# Fitting a helical minibinder to an anti-sigma factor antagonist

A phenylalanine on a loop, with acidic side chains nearby, was the landmark of this site on the anti-sigma factor antagonist from Polymorphospora rubra.

Target sequence: MTFSTFNDLASLDALTLTWVTVGDGRVVLSVTGEVDIATSGELDRTLANVLHRPSVHRIEVDLAGLRFLDASGILALLRGSDRARRRGCQLLLTNVTPGVRRVLQITGASSVLGLGDGR

Starting 74-residue minibinder: SSSINIKFLRRILKNLKKAFIIFKEEYRELKEEIKRGGSSEEIEEEMKEIARQIKSLKENIKYIEELIKEDEND

The structures and binding effects described here were computed predictions, and none was measured. Each mutant was compared with its parent, the best design up to that point.

## Mutant 1: Ser56→Asn

Ser56, on the binder's second helix, hydrogen-bonded to the target's Asp70. Placed in the parent, Ser56→Asn seemed unfavorable to predicted binding. No reliable pose emerged, so I could only suspect that serine's short hydroxyl side chain suited the spacing there.

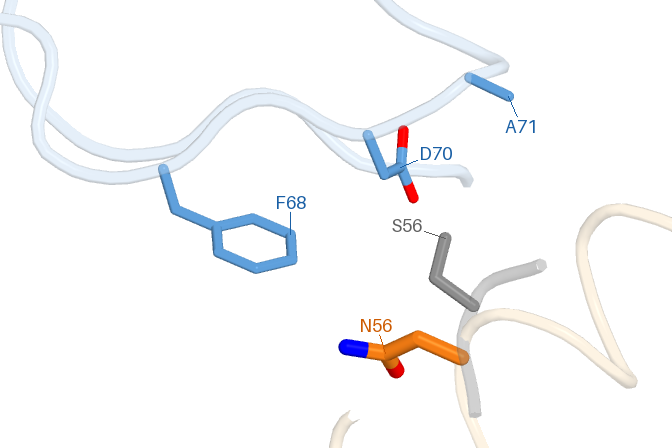
Ser56→Asn beside target Phe68, Asp70 and Ala71, with the old side chain gray, the new one orange and target residues blue. Throughout, dashed lines are the polar contacts of just the one model drawn; a bond that most other predictions lack is treated as absent in the text.

## Mutant 2: Ala19→Leu/Gln53→Arg

Ala19, on the first helix, lay against target Ile106, while Gln53, on the second, touched target Phe68 and hydrogen-bonded to the Leu69 backbone. Swapped into the parent, the pair impaired modelled binding. The binder's placement became uncertain; either larger side chain might have crowded the interface.

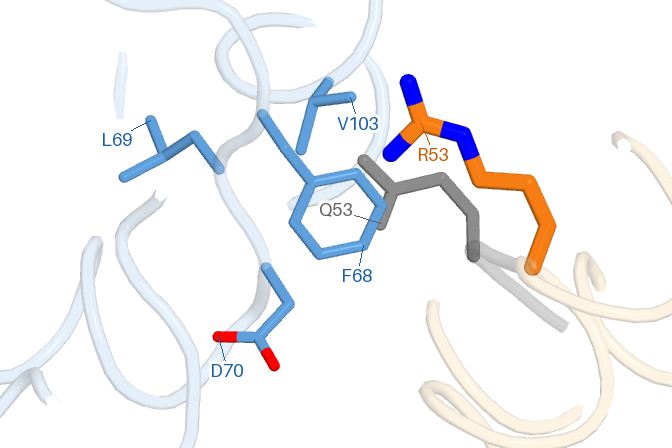
Gln53→Arg with target Phe68, Leu69, Asp70 and Val103.

## Mutant 3: Arg52→Phe

Arg52, on the second helix, formed salt bridges with target Glu34 and Asp36 and leaned on Phe68. With phenylalanine there, affinity was expected to fall. No convincing complex resulted, plausibly because a neutral ring could not pair with those carboxylates.

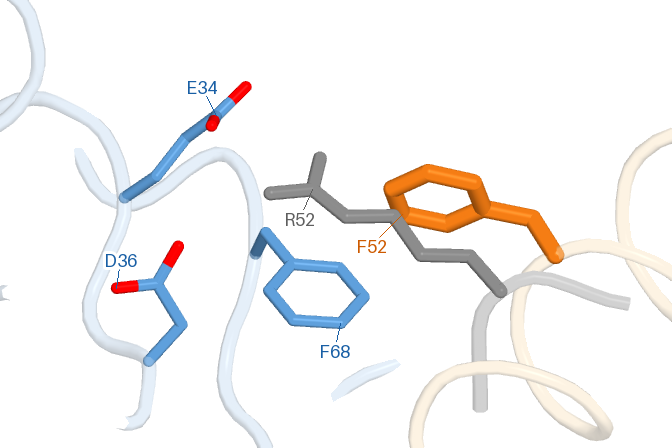
Arg52→Phe beside target Glu34, Asp36 and Phe68.

## Mutant 4: Glu26→Gln/Gln53→Leu

Glu26, on the first helix, paired with target Arg102, and Gln53 held the target's Leu69 backbone. Relative to the parent, these swaps weakened the computed association. The pose was unresolved, and removing either the charge or the hydrogen-bonding amide could have been responsible.

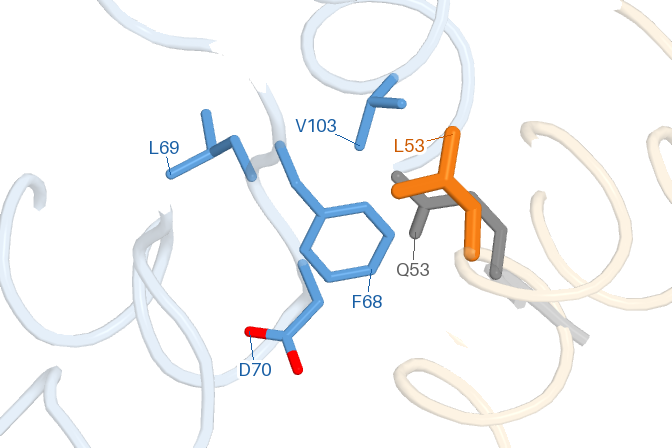
Gln53→Leu, laid onto the parent's pose, with target Phe68, Leu69, Asp70 and Val103.

## Mutant 5: Phe8→Glu/Gln53→Glu

Phe8, early in the first helix, rested on target Leu78, and Gln53 met the target's Phe68 loop. With both changed to glutamate, predicted association was disfavored relative to the parent. There was no trustworthy pose to inspect, though burying a carboxylate at either spot would probably be costly.

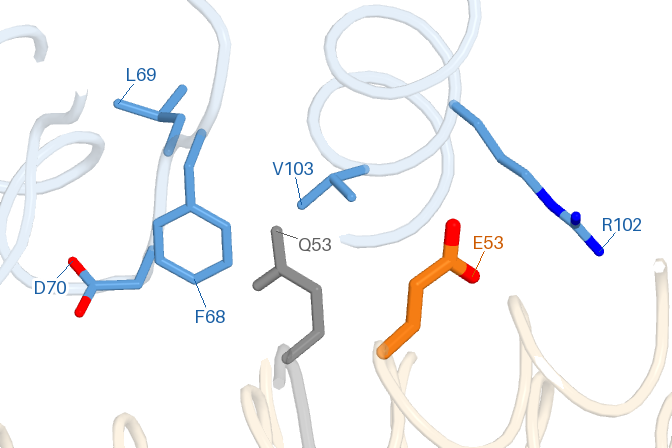
Gln53→Glu among target Phe68, Leu69, Asp70, Arg102 and Val103.

## Mutant 6: Ser56→Asp/Asn60→Arg

Ser56 bonded to target Asp70, and Asn60, a turn further along, sat against target Ala71 and Ser72. All told, this mutant was predicted to bind more weakly, and the starting design remained the parent. Its docking was doubtful; aspartate may have repelled Asp70, or arginine may have lacked room.

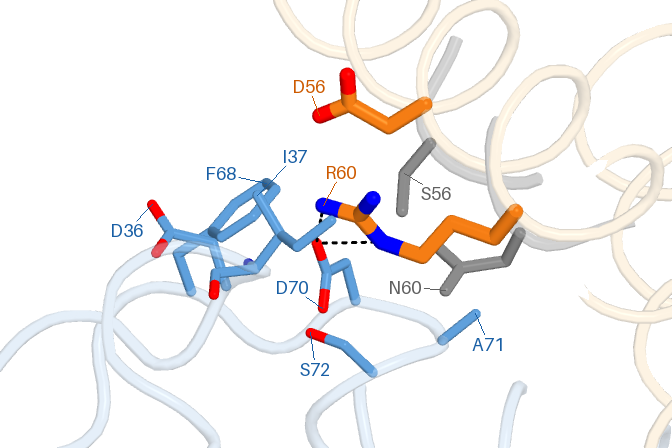
Ser56→Asp/Asn60→Arg near target Asp36, Ile37, Asp70, Ala71 and Ser72.

## Mutant 7: Ile12→Phe

Ile12, on the first helix, only grazed target Leu78. In the prediction, Ile12→Phe appeared highly favorable to binding, and this mutant became the parent. The ring reached Ala71, Ile74, Leu75 and Leu78 along a target helix, apparently filling a hydrophobic patch that isoleucine had left open. Binder Glu49 meanwhile lost contact with target Phe68.

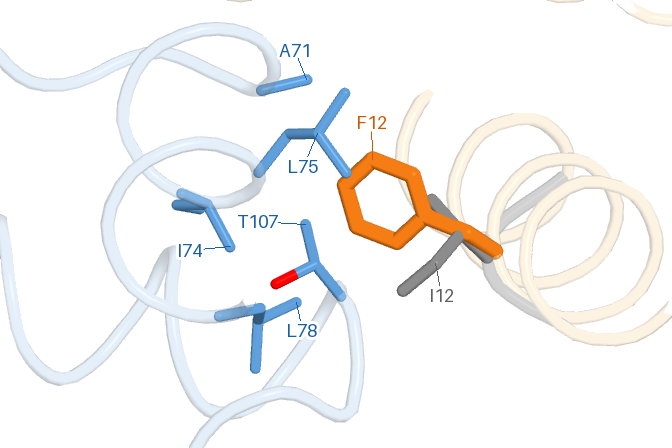
Ile12→Phe with target Ala71, Ile74, Leu75, Leu78 and Thr107.

## Mutant 8: Ala19→Gly/Arg52→Leu

In the new parent, Ala19 touched target Ile106, and Arg52 engaged target Glu34 and Phe68. Introducing these swaps severely impaired modelled binding. Glycine hardly reached Ile106, leucine found no lasting partner, and binder Gln53 lost its hold on target Phe68 and Leu69. Both the missing salt bridge and glycine's tendency to loosen helices could have contributed.

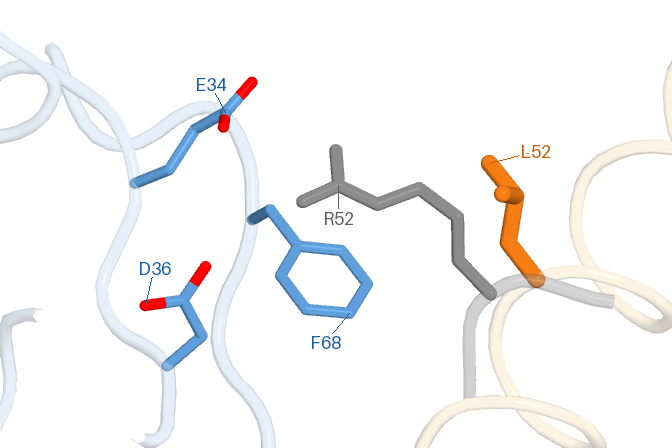
Arg52→Leu beside target Glu34, Asp36 and Phe68.

## Mutant 9: Arg52→Asp

This swap reversed the charge of the side chain that spanned target Glu34 and Phe68. Expected affinity fell sharply. Asp52 made no persistent contact, and its neighbor Gln53 slipped off Phe68. Together with the phenylalanine result, this suggested that the acidic edge of the site called for a long, positive side chain.

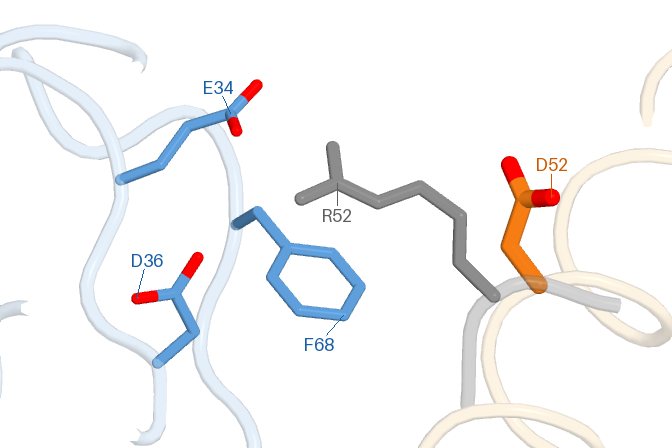
Arg52→Asp with target Glu34, Asp36 and Phe68.

## Mutant 10: Leu16→Asn/Arg52→Phe

Leu16, on the first helix, contacted target Ala71 and Thr107, while Arg52 paired with target Glu34. Compared with the parent, the swaps greatly weakened the computed association. Phe52 did meet target Phe68, but Asn16 only brushed Thr107, and the binder shifted, taking its Ile22 and Phe23 off target Ile106. Aromatic contact apparently could not offset the combined loss of a salt bridge and leucine's packing.

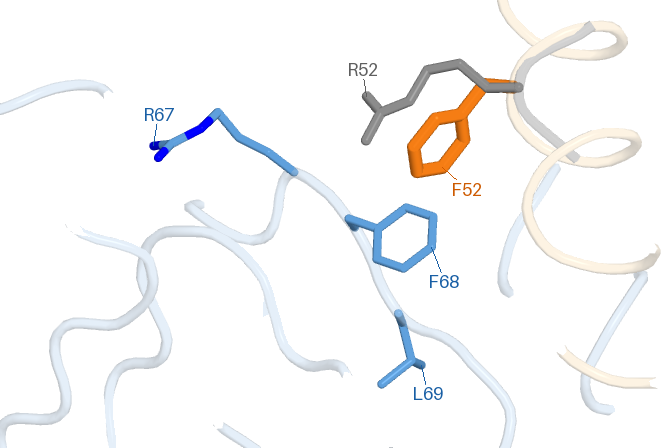
Arg52→Phe, with the parent laid onto the new pose, near target Arg67, Phe68 and Leu69.

## Mutant 11: Ile22→Phe/Phe23→Leu

Both first-helix residues covered target Ile106, and Phe23 also reached target Val103. For this mutant, modelled association was less favorable than for the parent. Both replacements kept Ile106, but Leu23 missed Val103, so shape may have mattered beyond hydrophobicity alone.

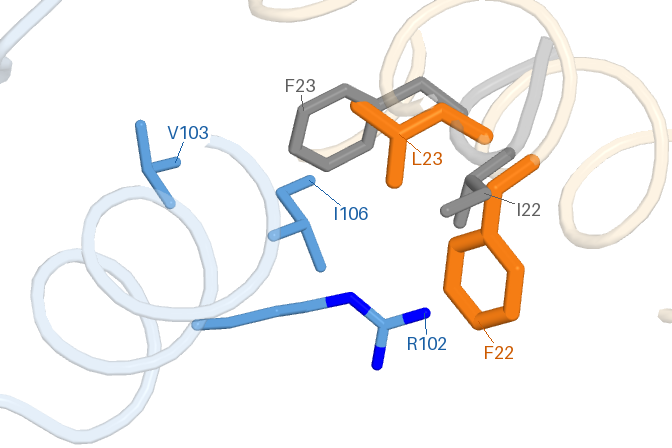
Ile22→Phe/Phe23→Leu with target Arg102, Val103 and Ile106.

## Mutant 12: Ser2→Asp/Asn15→Asp

Ser2, in the binder's N-terminal loop, had no regular partner; Asn15, on the first helix, touched target Thr107 and bonded to its backbone. Overall, the mutant was predicted to bind more strongly, and both swaps were kept. Asp2 just skimmed target Asp82 and Arg86, while Asp15 gave up the hydrogen bond and only brushed target Ile106 and Thr107. These contacts did not explain the gain.

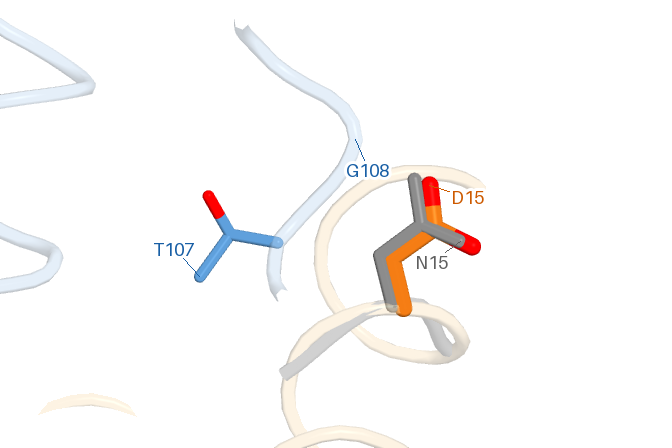
Asn15→Asp beside target Thr107 and Gly108.

## Mutant 13: Gln53→Leu

Gln53 still lay against target Phe68 and bonded to the Leu69 backbone. On its own, Gln53→Leu looked strongly unfavorable to predicted binding. Leucine kept Phe68 and added target Val103, but could not form the hydrogen bond, and binder Asn60 left target Ile37 and Ser72. I inferred that the amide helped hold the second helix in register.

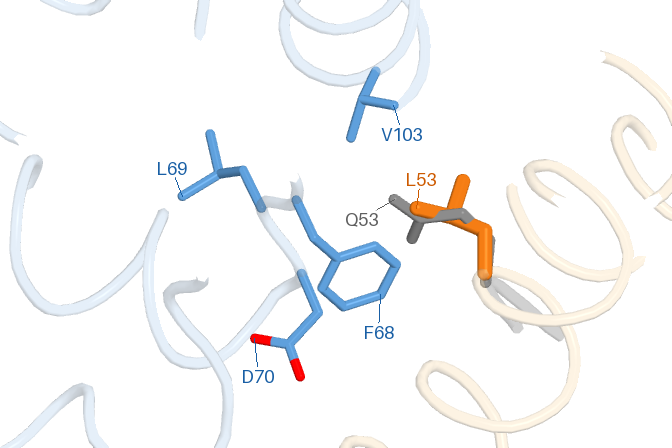
Gln53→Leu with target Phe68, Leu69, Asp70 and Val103.

## Mutant 14: Gln53→Phe/Asn60→Ile

Gln53 supplied that backbone bond, while Asn60 touched target Ile37, Ala71 and Ser72 and hydrogen-bonded to Asp70. Put into the parent, the two swaps badly impaired computed binding. Phe53 spread across target Leu69, Asp70, Ile74, Val103 and Thr107, and Ile60 retained Ala71 and Ser72. Both hydrogen bonds were gone, and broader packing seemingly did not compensate.

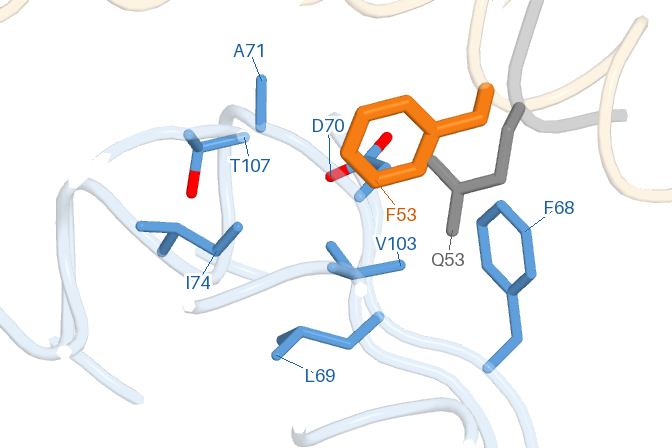
Gln53→Phe among target Leu69, Asp70, Ile74, Val103 and Thr107.

## Mutant 15: Glu49→Asp/Asn60→Ile

Glu49, on the second helix, no longer had a stable partner, and Asn60 still bonded to target Asp70 beside Ala71 and Ser72. With these swaps, affinity was expected to rise, and both were carried forward. Asp49 lightly touched target Phe68, and Ile60 sat on Ala71 and Ser72. Binder Phe8, Gln53 and Leu57 gained contacts with target Val112, Asp70 and Ala71, respectively, although binder Leu16 lost Ala71 and Phe23 lost target Val103.

The interface may have settled more snugly, but neither swap could be credited alone. Since Ile60 was acceptable here, Phe53 became the likelier culprit in the preceding mutant.

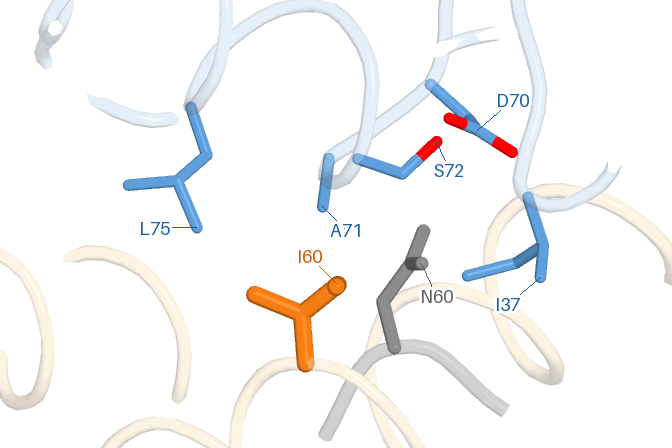
Asn60→Ile near target Ile37, Asp70, Ala71, Ser72 and Leu75.

## Mutant 16: Gln53→Leu/Ser56→Gly

Gln53 now contacted target Phe68, Asp70 and Val103 besides bonding to Leu69, and Ser56 bonded to Asp70. Relative to this parent, the swaps weakened predicted association. Leucine preserved the packing, while glycine scarcely met target Asp70 and Ala71. The loss of either hydrogen bond, or both, probably mattered.

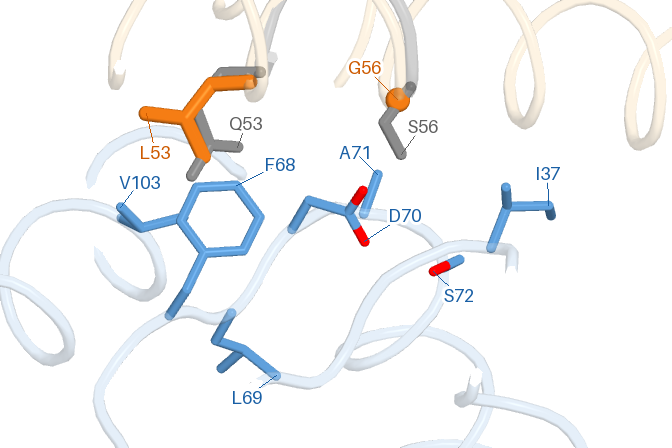
Gln53→Leu/Ser56→Gly with target Phe68, Leu69, Asp70, Ala71 and Val103.

## Mutant 17: Gln53→Leu/Ile64→Leu

Gln53 gripped the same target loop, whereas Ile64, further along the second helix, made no consistent contact. With leucine at both positions, the modelled association was disfavored. Leu64 remained unengaged, Leu53 packed as glutamine had, and binder Asp49 settled against target Phe68. The missing backbone bond was again the simplest explanation.

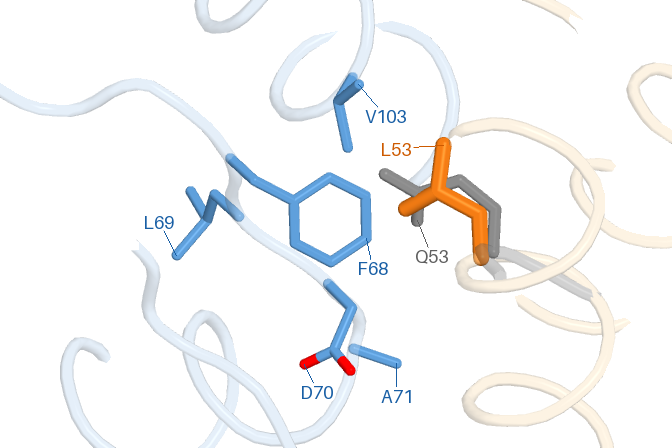
Gln53→Leu beside target Phe68, Leu69, Asp70, Ala71 and Val103.

## What this target wants from a binder

The best design was mutant 15, carrying Ser2→Asp/Ile12→Phe/Asn15→Asp/Glu49→Asp/Asn60→Ile. It was predicted to bind far better than the start, with a confidently modelled interface.

Final sequence: SDSINIKFLRRFLKDLKKAFIIFKEEYRELKEEIKRGGSSEEIEEEMKDIARQIKSLKEIIKYIEELIKEDEND

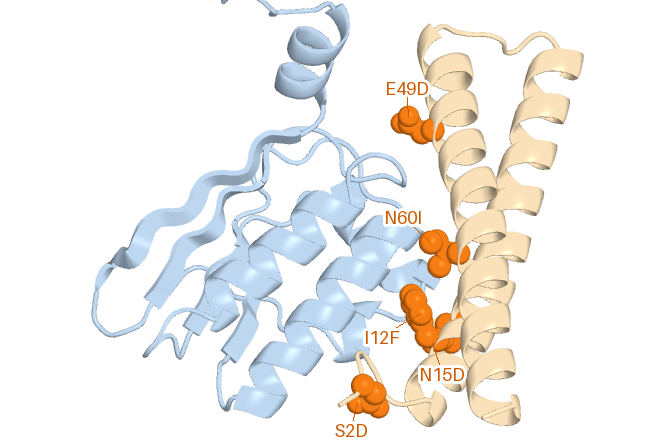
The final complex, with the target pale blue, the binder pale orange and side chains that differ from the start as orange spheres.

The predictions favored a hydrophobic face on the binder's first helix, above all phenylalanine at position 12 against target Ile74, Leu75 and Leu78, the only gain traced to a single swap. Binder Phe8, Leu16, Ala19, Ile22 and Phe23 extended that face from target Leu78 to Ile106 and Thr107, and Glu26 paired with target Arg102, though these were changed only in pairs.

On the second helix, they favored specific polar partners: arginine at 52 for target Glu34 and Asp36, glutamine at 53 for the Leu69 backbone, and serine at 56 for Asp70. Position 60 accepted isoleucine. The changes to avoid, by these predictions, were removing the positive charge at 52, enlarging Ser56, and trading the hydrogen bond of Gln53 for hydrophobic contact, however inviting the target's Phe68 looked.